Phospholipid-binding protein from Halanaerobium saccharolyticum: a minibinder interface, residue by residue

The target is a PBP family phospholipid-binding protein from Halanaerobium saccharolyticum; the sequence may be one domain of it.

Target sequence: MCAERADLKIISDFSYDNQVDSRYTAIGENISPPLRIENLDEDADTLAIVLNDADAEIERTTHWLIWNIPAVIDNIQGNIPMNLKKVPELDGAYQGKNDFGDIGYRGPALASSTFEKPHTYRLIVYVLDQAIELEPGAGEKELLEAMKGKIIQKGFLSGNYQP

The binder is a minibinder of 76 residues.

Starting binder sequence: QLPSVAELRAMLAAQRRGRERPRYDPDADVDGGGSSPKAHESKNELTPEQARNFLRRNPVVYSQEELQQRLLRRLQ

Here is the predicted structure of the unmutated complex.
């Protein structure tokens, strides 16, 4: 009954009290955060993760894309290597290209004026009931399109960042 | 000898046949805005230190055998 709509629980030190932890920022350690995923649906097959900046001036800015993580891997390590298209420790999950031109994770960064408002960053977890066919190095728009019709749970963590 | 991870995932997929459920729109605003289900915002009840300790206790590199065992448990 409620398993269809179970609230996905995401545990991570990416953010606390609505603030991004400095470790995961571009000027900090610039590494991907670890995540524990709970309340996965019984039909969960794969996970995808997107980090984006919802408050970017023109369109949201993509900081991290990873997909086809087997859902039975519900503890996702931090510090997944940059420039790694296929992640062996996640059973060959693929990473995409962020909006900074690199494969993998780029932490929250605001290179503009110190007068900017804080930006809200969202670490979004998609639970799919199947793997998707999408070559590594794809962008966010391509990933979202490939996931259409396949997502059975969706949850997120938010964090603000201001330089 | 256990079935492969791919075989076990296929068995799980076969069990899912015929189940209907709402699907989330990947592009919908996470705060709402449309007819698709709203994404759930997780609230971190743990402090950063508590979360890191919890995550550290469970950091695993999943062997093929561990993945197979996890998938077998789901088939039950």
């Amino acid at each position: 009954m409620c398993a269809e709509r179970a609230d996905l629980k995401i545990i991570s030190d990416f953010s606390y009290d609505n603030q991004v932890d400095s470790r995961y920022t571009a000027i900090g350690e610039n590494i991907s955060p670890p995540l524990r995923i709970e309340n996965l649906d019984e039909d969960a097959d794969t996970l995808a993760i997107v980090l984006n900046d919802a408050d970017a001036e023109i369109e949201r800015t993509t900081h991290w894309l990873i997909w086809n993580i087997p859902a039975v891997i519900d503890n996702i390590q931090g510090n997944i290597p940059m420039n790694l298209k296929k992640v062996p420790e996640l059973d060959g999950a693929y990473q995409g290209k962020n909006d900074f031109g690199d494969i993998g994770y780029r932490g929250p960064a605001l290179a503009s004026s110190t007068f900017e408002k804080p930006h809200t960053y969202r670490l979004i977890v998609y639970v799919l009931d199947q793997a998707i066919e999408l070559e590594p190095g794809a962008g966010e728009k391509e990933l979202l399109e490939a996931m259409k019709g396949k997502i059975i749970q969706k949850g997120f963590l938010s964090g603000n960042y201001q330089p | 000898q256990l079935p492969s991870v791919a075989e076990l995932r296929a068995m799980l997929a076969a069990q899912r046949r015929g189940r209907e459920r709402p699907r989330y729109d990947p592009d919908a605003d996470v705060d709402g805005g449309g007819s698709s289900p709203k994404a759930h915002e997780s609230k971190n009840e743990l402090t950063p230190e508590q979360a890191r300790n919890f995550l550290r206790r469970n950091p695993v590199v999943y062997s093929q055998e561990e993945l197979q065992q996890r998938l077998l448990r789901r088939l039950q």

Structures and binding outcomes alike came from a structure prediction model, not from measurement, so whether any of these designs really binds is unknown.

The starting design lay across the target in three stretches. On its first helix and the loop after it, Arg9, Arg19, Arg21 and Arg23 formed salt bridges with target acids: Asp45, Glu42, Asp43, Asp41 and Asp129. The long middle loop ran along target strand residues 151 to 156, with backbone hydrogen bonds from Tyr24, His40 and Ser42. The second and third helices covered a mixed surface, where Phe54 packed on target Ile11, Asn58 on target Asn75, and Arg70 formed a salt bridge with target Asp74. Each round placed one or two replacements in the binder, and the best design so far served as the template.

1. Round 1 combined R19K and A51M. The pair was predicted to be harmless, and the template stayed as it was. Arg19 had formed salt bridges with target Glu42 and Asp43; Lys19 held no steady contact. Met51 reached target Ile11 and Ser12 as well as Asp13, which Ala51 had already touched. A loss and a gain may have offset each other, but the pair cannot show this.

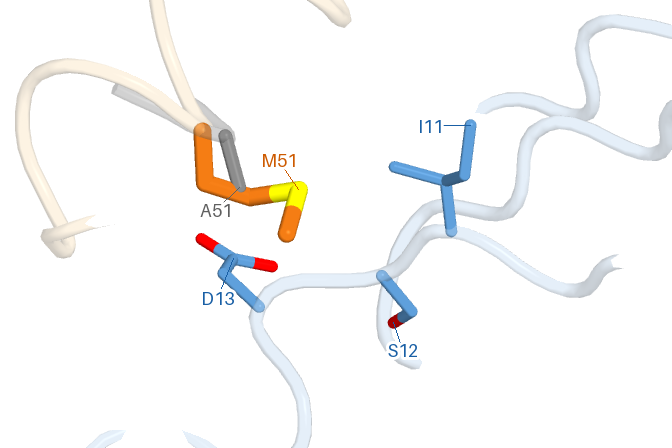
A51M, with the old side chain in gray, the new one in orange, and target Ile11, Ser12 and Asp13 in blue. Throughout, dashed lines are the polar contacts of just the one model drawn; some don't hold up in repeat predictions, and the text doesn't count them.

2. Round 2 tested R70F, which was predicted to be far worse, so the template was kept. Arg70, on the third helix, had packed on target Val72, hydrogen-bonded to its backbone and formed a salt bridge with target Asp74. With Phe70 the model gave no placement of the binder that could be trusted, so the new contacts are unknown. Phenylalanine has no charge to offer Asp74, which probably mattered.

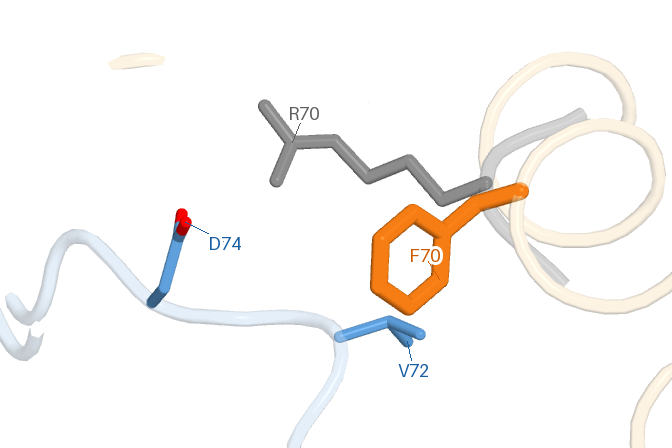
R70F, laid onto the earlier design's pose, with target Val72 and Asp74.

3. Round 3 tested P48S, at the start of the second helix. It was predicted to be harmless and was not carried forward. Pro48 had packed on target Tyr16, whereas Ser48 only grazed Tyr16 and Asp13. Neighboring Thr47 now packed on Tyr16, which may have made up for the smaller side chain.

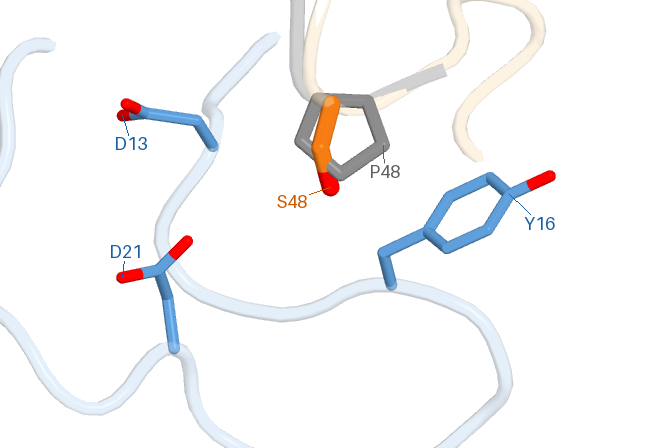
P48S, with target Asp13, Tyr16 and Asp21.

4. Round 4 joined L67N and R70K on the third helix. The double variant ranked worse, and the template stood. Lys70 kept every contact of Arg70, including the salt bridge with target Asp74. Asn67 packed on target Val72 but gave up Leu67's contacts with target Ile73 and Asp91. Exchanging a nonpolar side chain for a polar one may have hurt, though the two replacements were never separated.

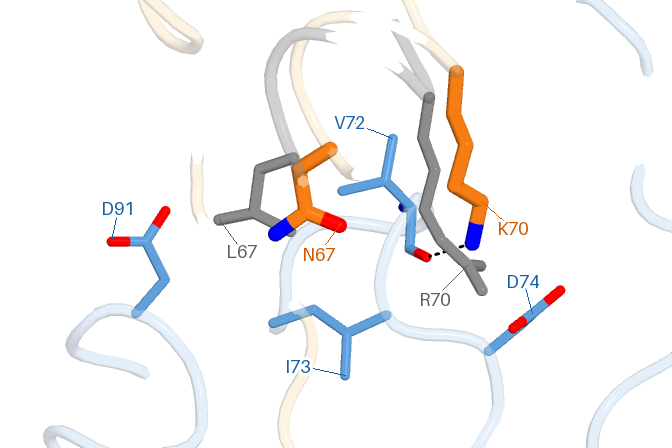
R70K and L67N, with target Val72, Ile73, Asp74 and Asp91.

5. Round 5 paired R9Q with N58P, and together they were predicted to impair binding. The template did not change. Arg9's salt bridge with target Asp45 disappeared, as uncharged Gln9 only brushed target Pro70. On the second helix, Asn58 had packed on target Asn75, while Pro58 had no steady contact. Either loss could have contributed.

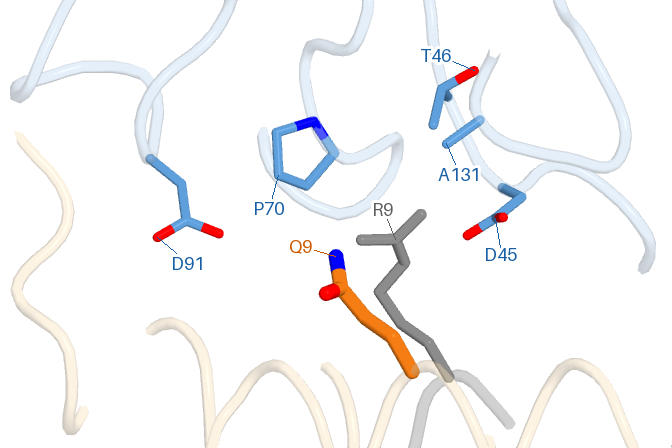
R9Q, with target Asp45, Thr46, Pro70, Asp91 and Ala131.

6. Round 6 tested V5W, on the first helix. It ranked worse, and the template was retained. Val5 had hardly met the target; Trp5 packed on target Pro70, Val72 and Asp91 and hydrogen-bonded to Asp91. Meanwhile Gln64 lost its own hydrogen bond to Asp91. The bulky newcomer may have disturbed that neighbor, but the contacts do not settle why a larger footprint was predicted to bind worse.

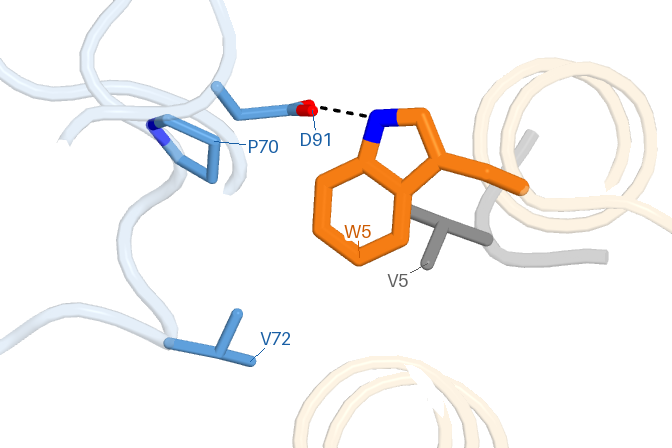
V5W, with target Pro70, Val72 and Asp91.

7. Round 7 brought P26K and D27E together in the middle loop. The pair was predicted to be harmless, and the template remained. Pro26 had packed on target Leu144, Lys148 and Ile151, and Asp27 had formed a salt bridge with target Arg60. Neither new side chain held a steady contact. The contacts do not explain why so much could be lost at so little predicted cost.

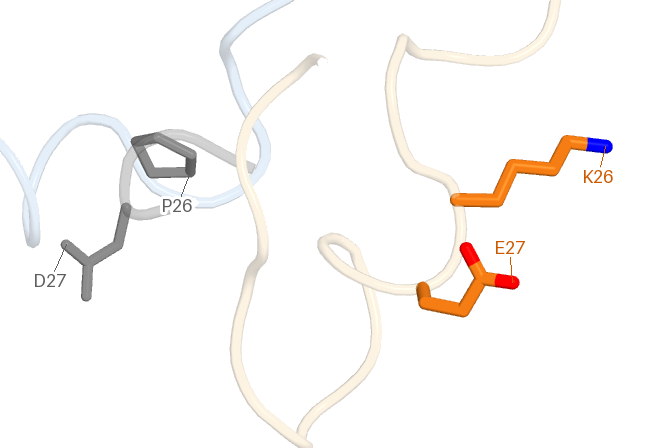
P26K and D27E, with the old binder laid onto the new pose; no target residue is close enough to be drawn.

8. Round 8 tested P59N, in the loop after the second helix. It was predicted to improve binding and became the new template. Pro59 had no steady contact, and Asn59 just touched target Gln77, while Tyr62 lost a hydrogen bond to the backbone of target Asn75. The contacts therefore do not account for the gain.

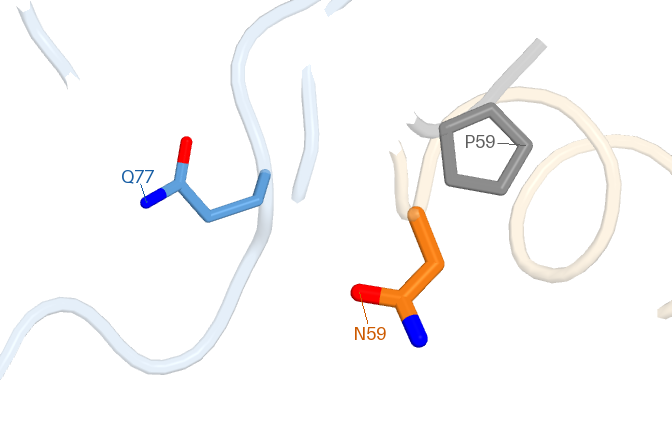
P59N, with target Gln77.

9. Round 9 returned to position 70 with R70Y, which was predicted to be far worse and was set aside. Tyr70 still packed on target Val72, but the salt bridge with target Asp74 and the hydrogen bond to the backbone of Val72 were gone. As with Phe70, the missing positive charge is a likely reason; an aromatic ring did not replace it.

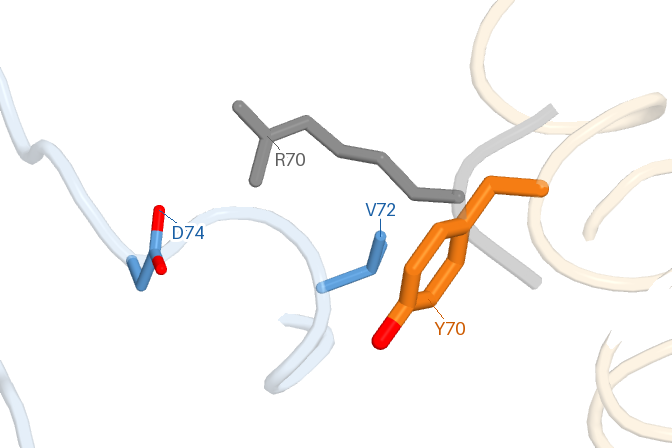
R70Y, with target Val72 and Asp74.

10. Round 10 tested L55W, on the second helix. It was predicted to bind better and became the template. Leu55 had packed on target Asp13 and Pro34. Trp55 spread over target Arg23, Tyr24, Ile31, Pro34, Gly78 and Asn79, and Asn59 gained a hydrogen bond to the backbone of Gly78. The larger aromatic surface probably helped by covering more of the target.

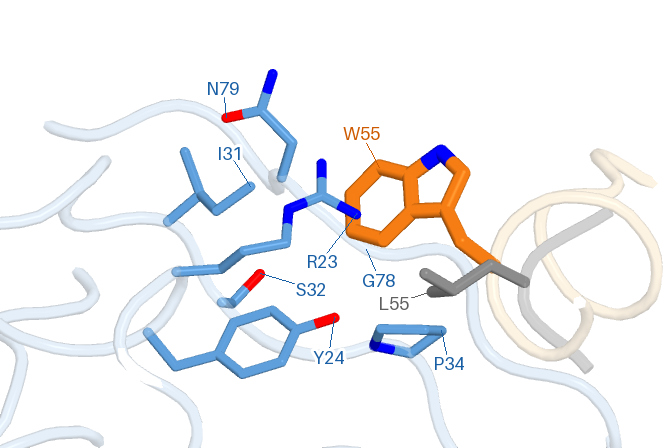
L55W, with target Arg23, Tyr24, Ile31, Ser32, Pro34, Gly78 and Asn79.

11. Round 11 combined W55H with N59P, the latter restoring the original proline. Together they ranked worse, leaving the template in place. His55 exchanged Trp55's broad packing for a hydrogen bond to target Arg23. Pro59 lost Asn59's packing on target Gln77 and its hydrogen bond to the backbone of target Gly78. Both changes shrank the contact, and the blame cannot be divided.

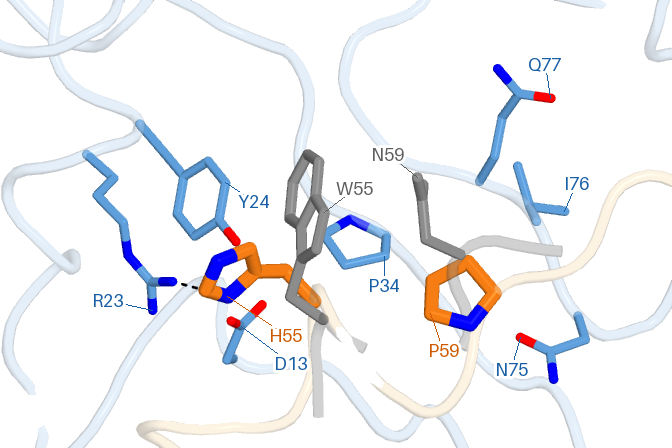
W55H and N59P, with target Asp13, Arg23, Tyr24, Pro34, Asn75, Ile76 and Gln77.

12. Round 12 joined A28E, in the middle loop, with V60F, after the second helix. The pair was predicted to be helpful and was carried forward as the template. Neither Ala28 nor Glu28 held a steady contact. Val60 had only skimmed target Asn75 and Gln77, whereas Phe60 packed on Asn75. The larger side chain at 60 is a plausible contributor, but the replacements were not tested apart.

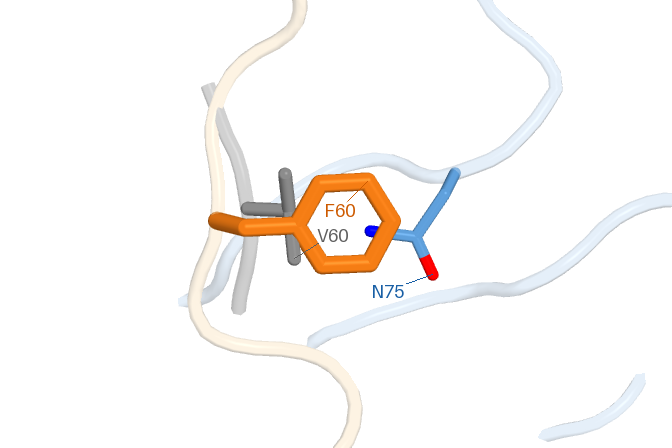
V60F, with target Asn75.

13. Round 13 tested R9H, which was predicted to impair binding and was not kept. Arg9 had formed a salt bridge with target Asp45 and packed on target Pro70. His9 stayed near both and hydrogen-bonded to Asp45, yet the salt bridge was lost. Histidine is usually uncharged near neutral pH, so a weaker charge pairing is the likely reason.

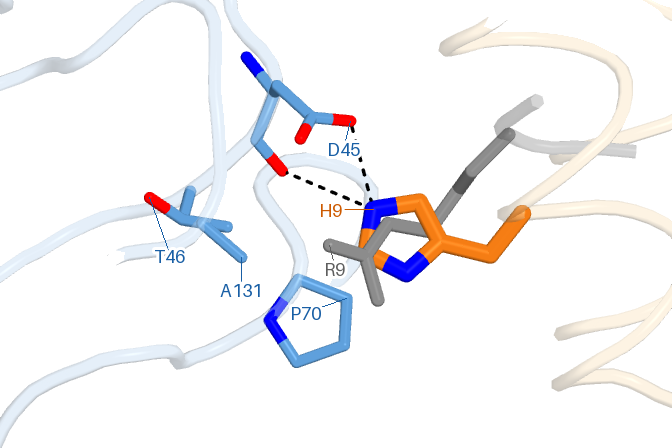
R9H, with target Asp45, Thr46, Pro70 and Ala131.

14. Round 14 paired P26G with F60P. The double variant ranked worse, and the template stayed. Gly26 kept the backbone hydrogen bond to target Lys154 but lost Pro26's packing on target Tyr126, Leu144, Met147, Lys148 and Ile151. Pro60 still packed on target Asn75. The lost packing at 26 is the more visible change, yet P26K with D27E had been harmless in an earlier template, so the cause remains open.

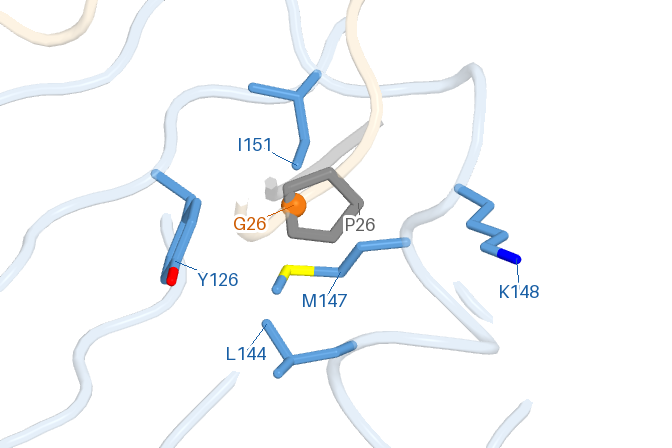
P26G, with target Tyr126, Leu144, Met147, Lys148 and Ile151.

15. Round 15 combined L46Y, just before the second helix, with V61Q, in the loop after it. They were predicted to bind worse together, and the template held. Leu46 had packed on target Ile11; Tyr46 turned to target Asp13 and Tyr16. Gln61 kept Val61's contacts with target Gln77 and Glu89. Losing a nonpolar match at Ile11 may have counted, but the pair leaves this unproven.

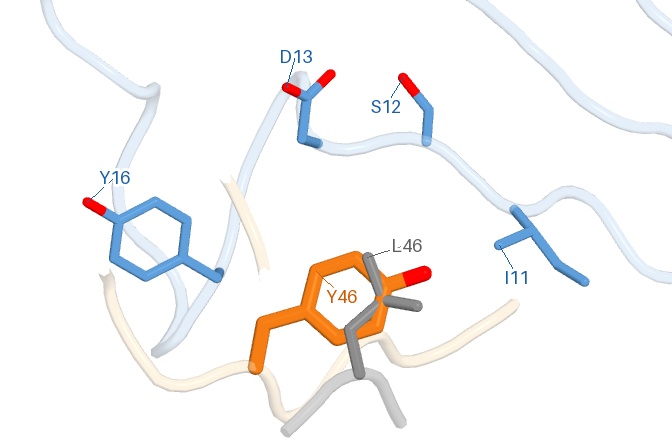
L46Y, with target Ile11, Ser12, Asp13 and Tyr16.

16. Round 16 tested K38Q, in the middle loop. It was predicted to be harmless, and the template was unchanged. Lys38 and Gln38 both sat at the edge of contact with target Lys154. With so little interaction on either side of the change, the positive charge here seems dispensable.

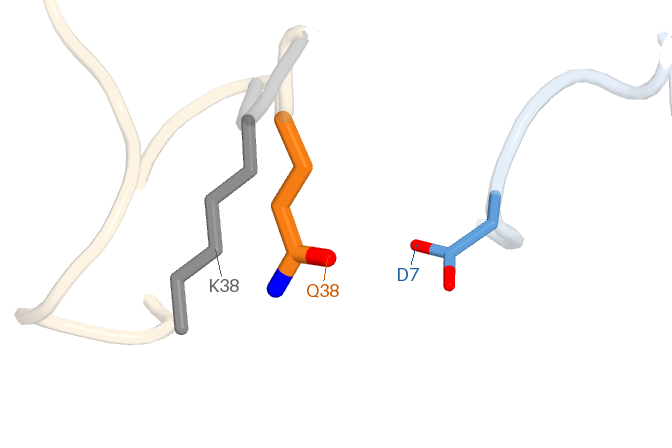
K38Q, with target Asp7.

17. Round 17 tested E20A, in the loop after the first helix. This too ranked about level with the template, which stayed. Glu20 had grazed target Cys2, and Ala20 did the same. The side chain apparently contributed little.

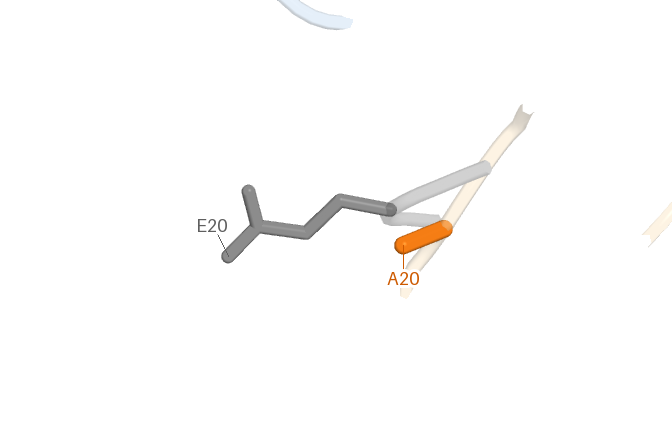
E20A; no target residue is close enough to be drawn.

18. Round 18 tested W55K. It was predicted to be harmless and did not displace the template. Trp55 had packed on target Tyr24, Ile31, Pro34, Gly78 and Asn79; Lys55 kept only Ile31 and Pro34. The long, partly nonpolar lysine chain may have preserved enough of the contact, so tryptophan does not look essential here.

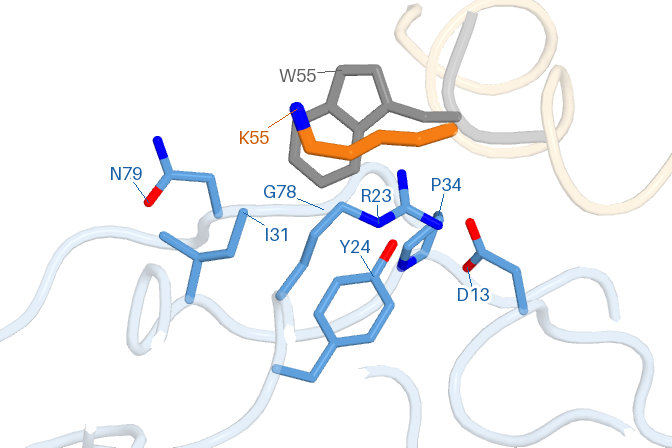
W55K, with target Asp13, Arg23, Tyr24, Ile31, Pro34, Gly78 and Asn79.

19. Round 19 tested N58L, which was predicted to be far worse, so the template stayed. Asn58 had packed on target Asn75 and hydrogen-bonded to it through both side chain and backbone. Leu58 lost all of this and packed on target Arg36 instead. A nonpolar side chain cannot replace the polar one's hydrogen bonds, which probably explains much of the drop.

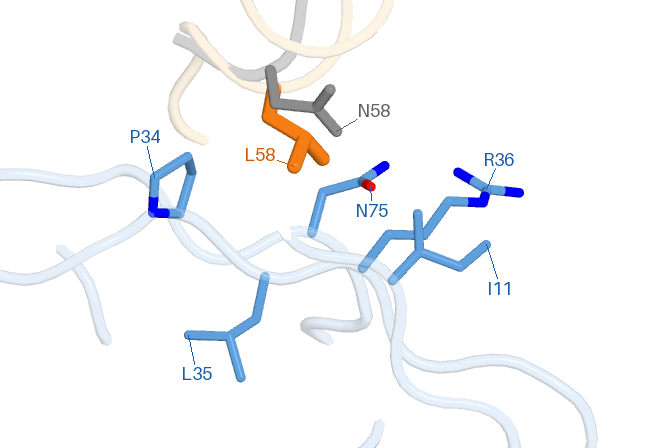
N58L, with target Ile11, Pro34, Leu35, Arg36 and Asn75.

The best design overall was the one from round 12, which carried P59N, L55W, A28E and V60F. It was predicted to bind far better than the starting design, with a confidently modelled interface.

Final binder sequence: QLPSVAELRAMLAAQRRGRERPRYDPDEDVDGGGSSPKAHESKNELTPEQARNFWRRNNFVYSQEELQQRLLRRLQ

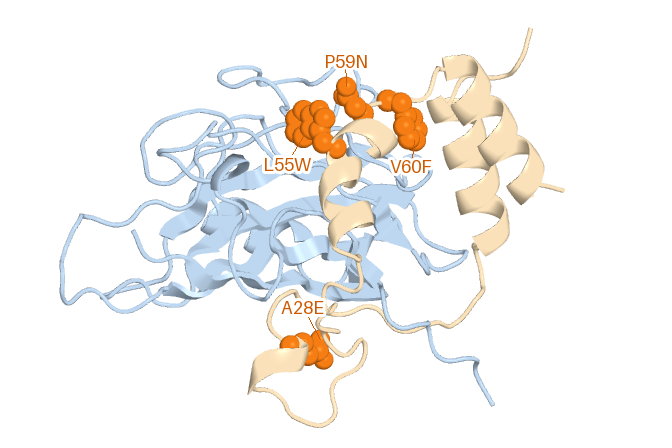
The whole final complex, with the target in pale blue, the binder in pale orange, and the side chains that differ from the start as orange spheres.

What this target wants from a binder, as far as the predictions go, is first of all positive charge in the right places. They favor arginine at binder position 70, beside target Asp74 and Val72: both aromatic replacements ranked far worse, while lysine kept the contacts but was tried only alongside L67N. They also favor arginine at position 9, facing target Asp45, where histidine alone ranked worse and glutamine did so in a pair. Not every charge mattered equally, since R19K with A51M was harmless.

Position 58 calls for a small polar side chain that can hydrogen-bond to target Asn75; asparagine served, and leucine is one to avoid. At position 55, a large side chain reaching target Ile31 and Pro34 is favored. Tryptophan improved on leucine, lysine matched tryptophan, and histidine ranked worse only together with N59P. Asparagine at 59 was favored over proline in the starting design, for reasons the contacts leave unclear. Phenylalanine at 60 is promising but was never isolated from A28E.

Leucines at 46 and 67, near target Ile11 and Ile73, look worth keeping, though each was tested only in a pair. Added bulk is no safe route to improvement, as V5W gained contacts and still ranked worse. Positions 20, 38 and 48 tolerated their single replacements, which leaves them freer for other needs.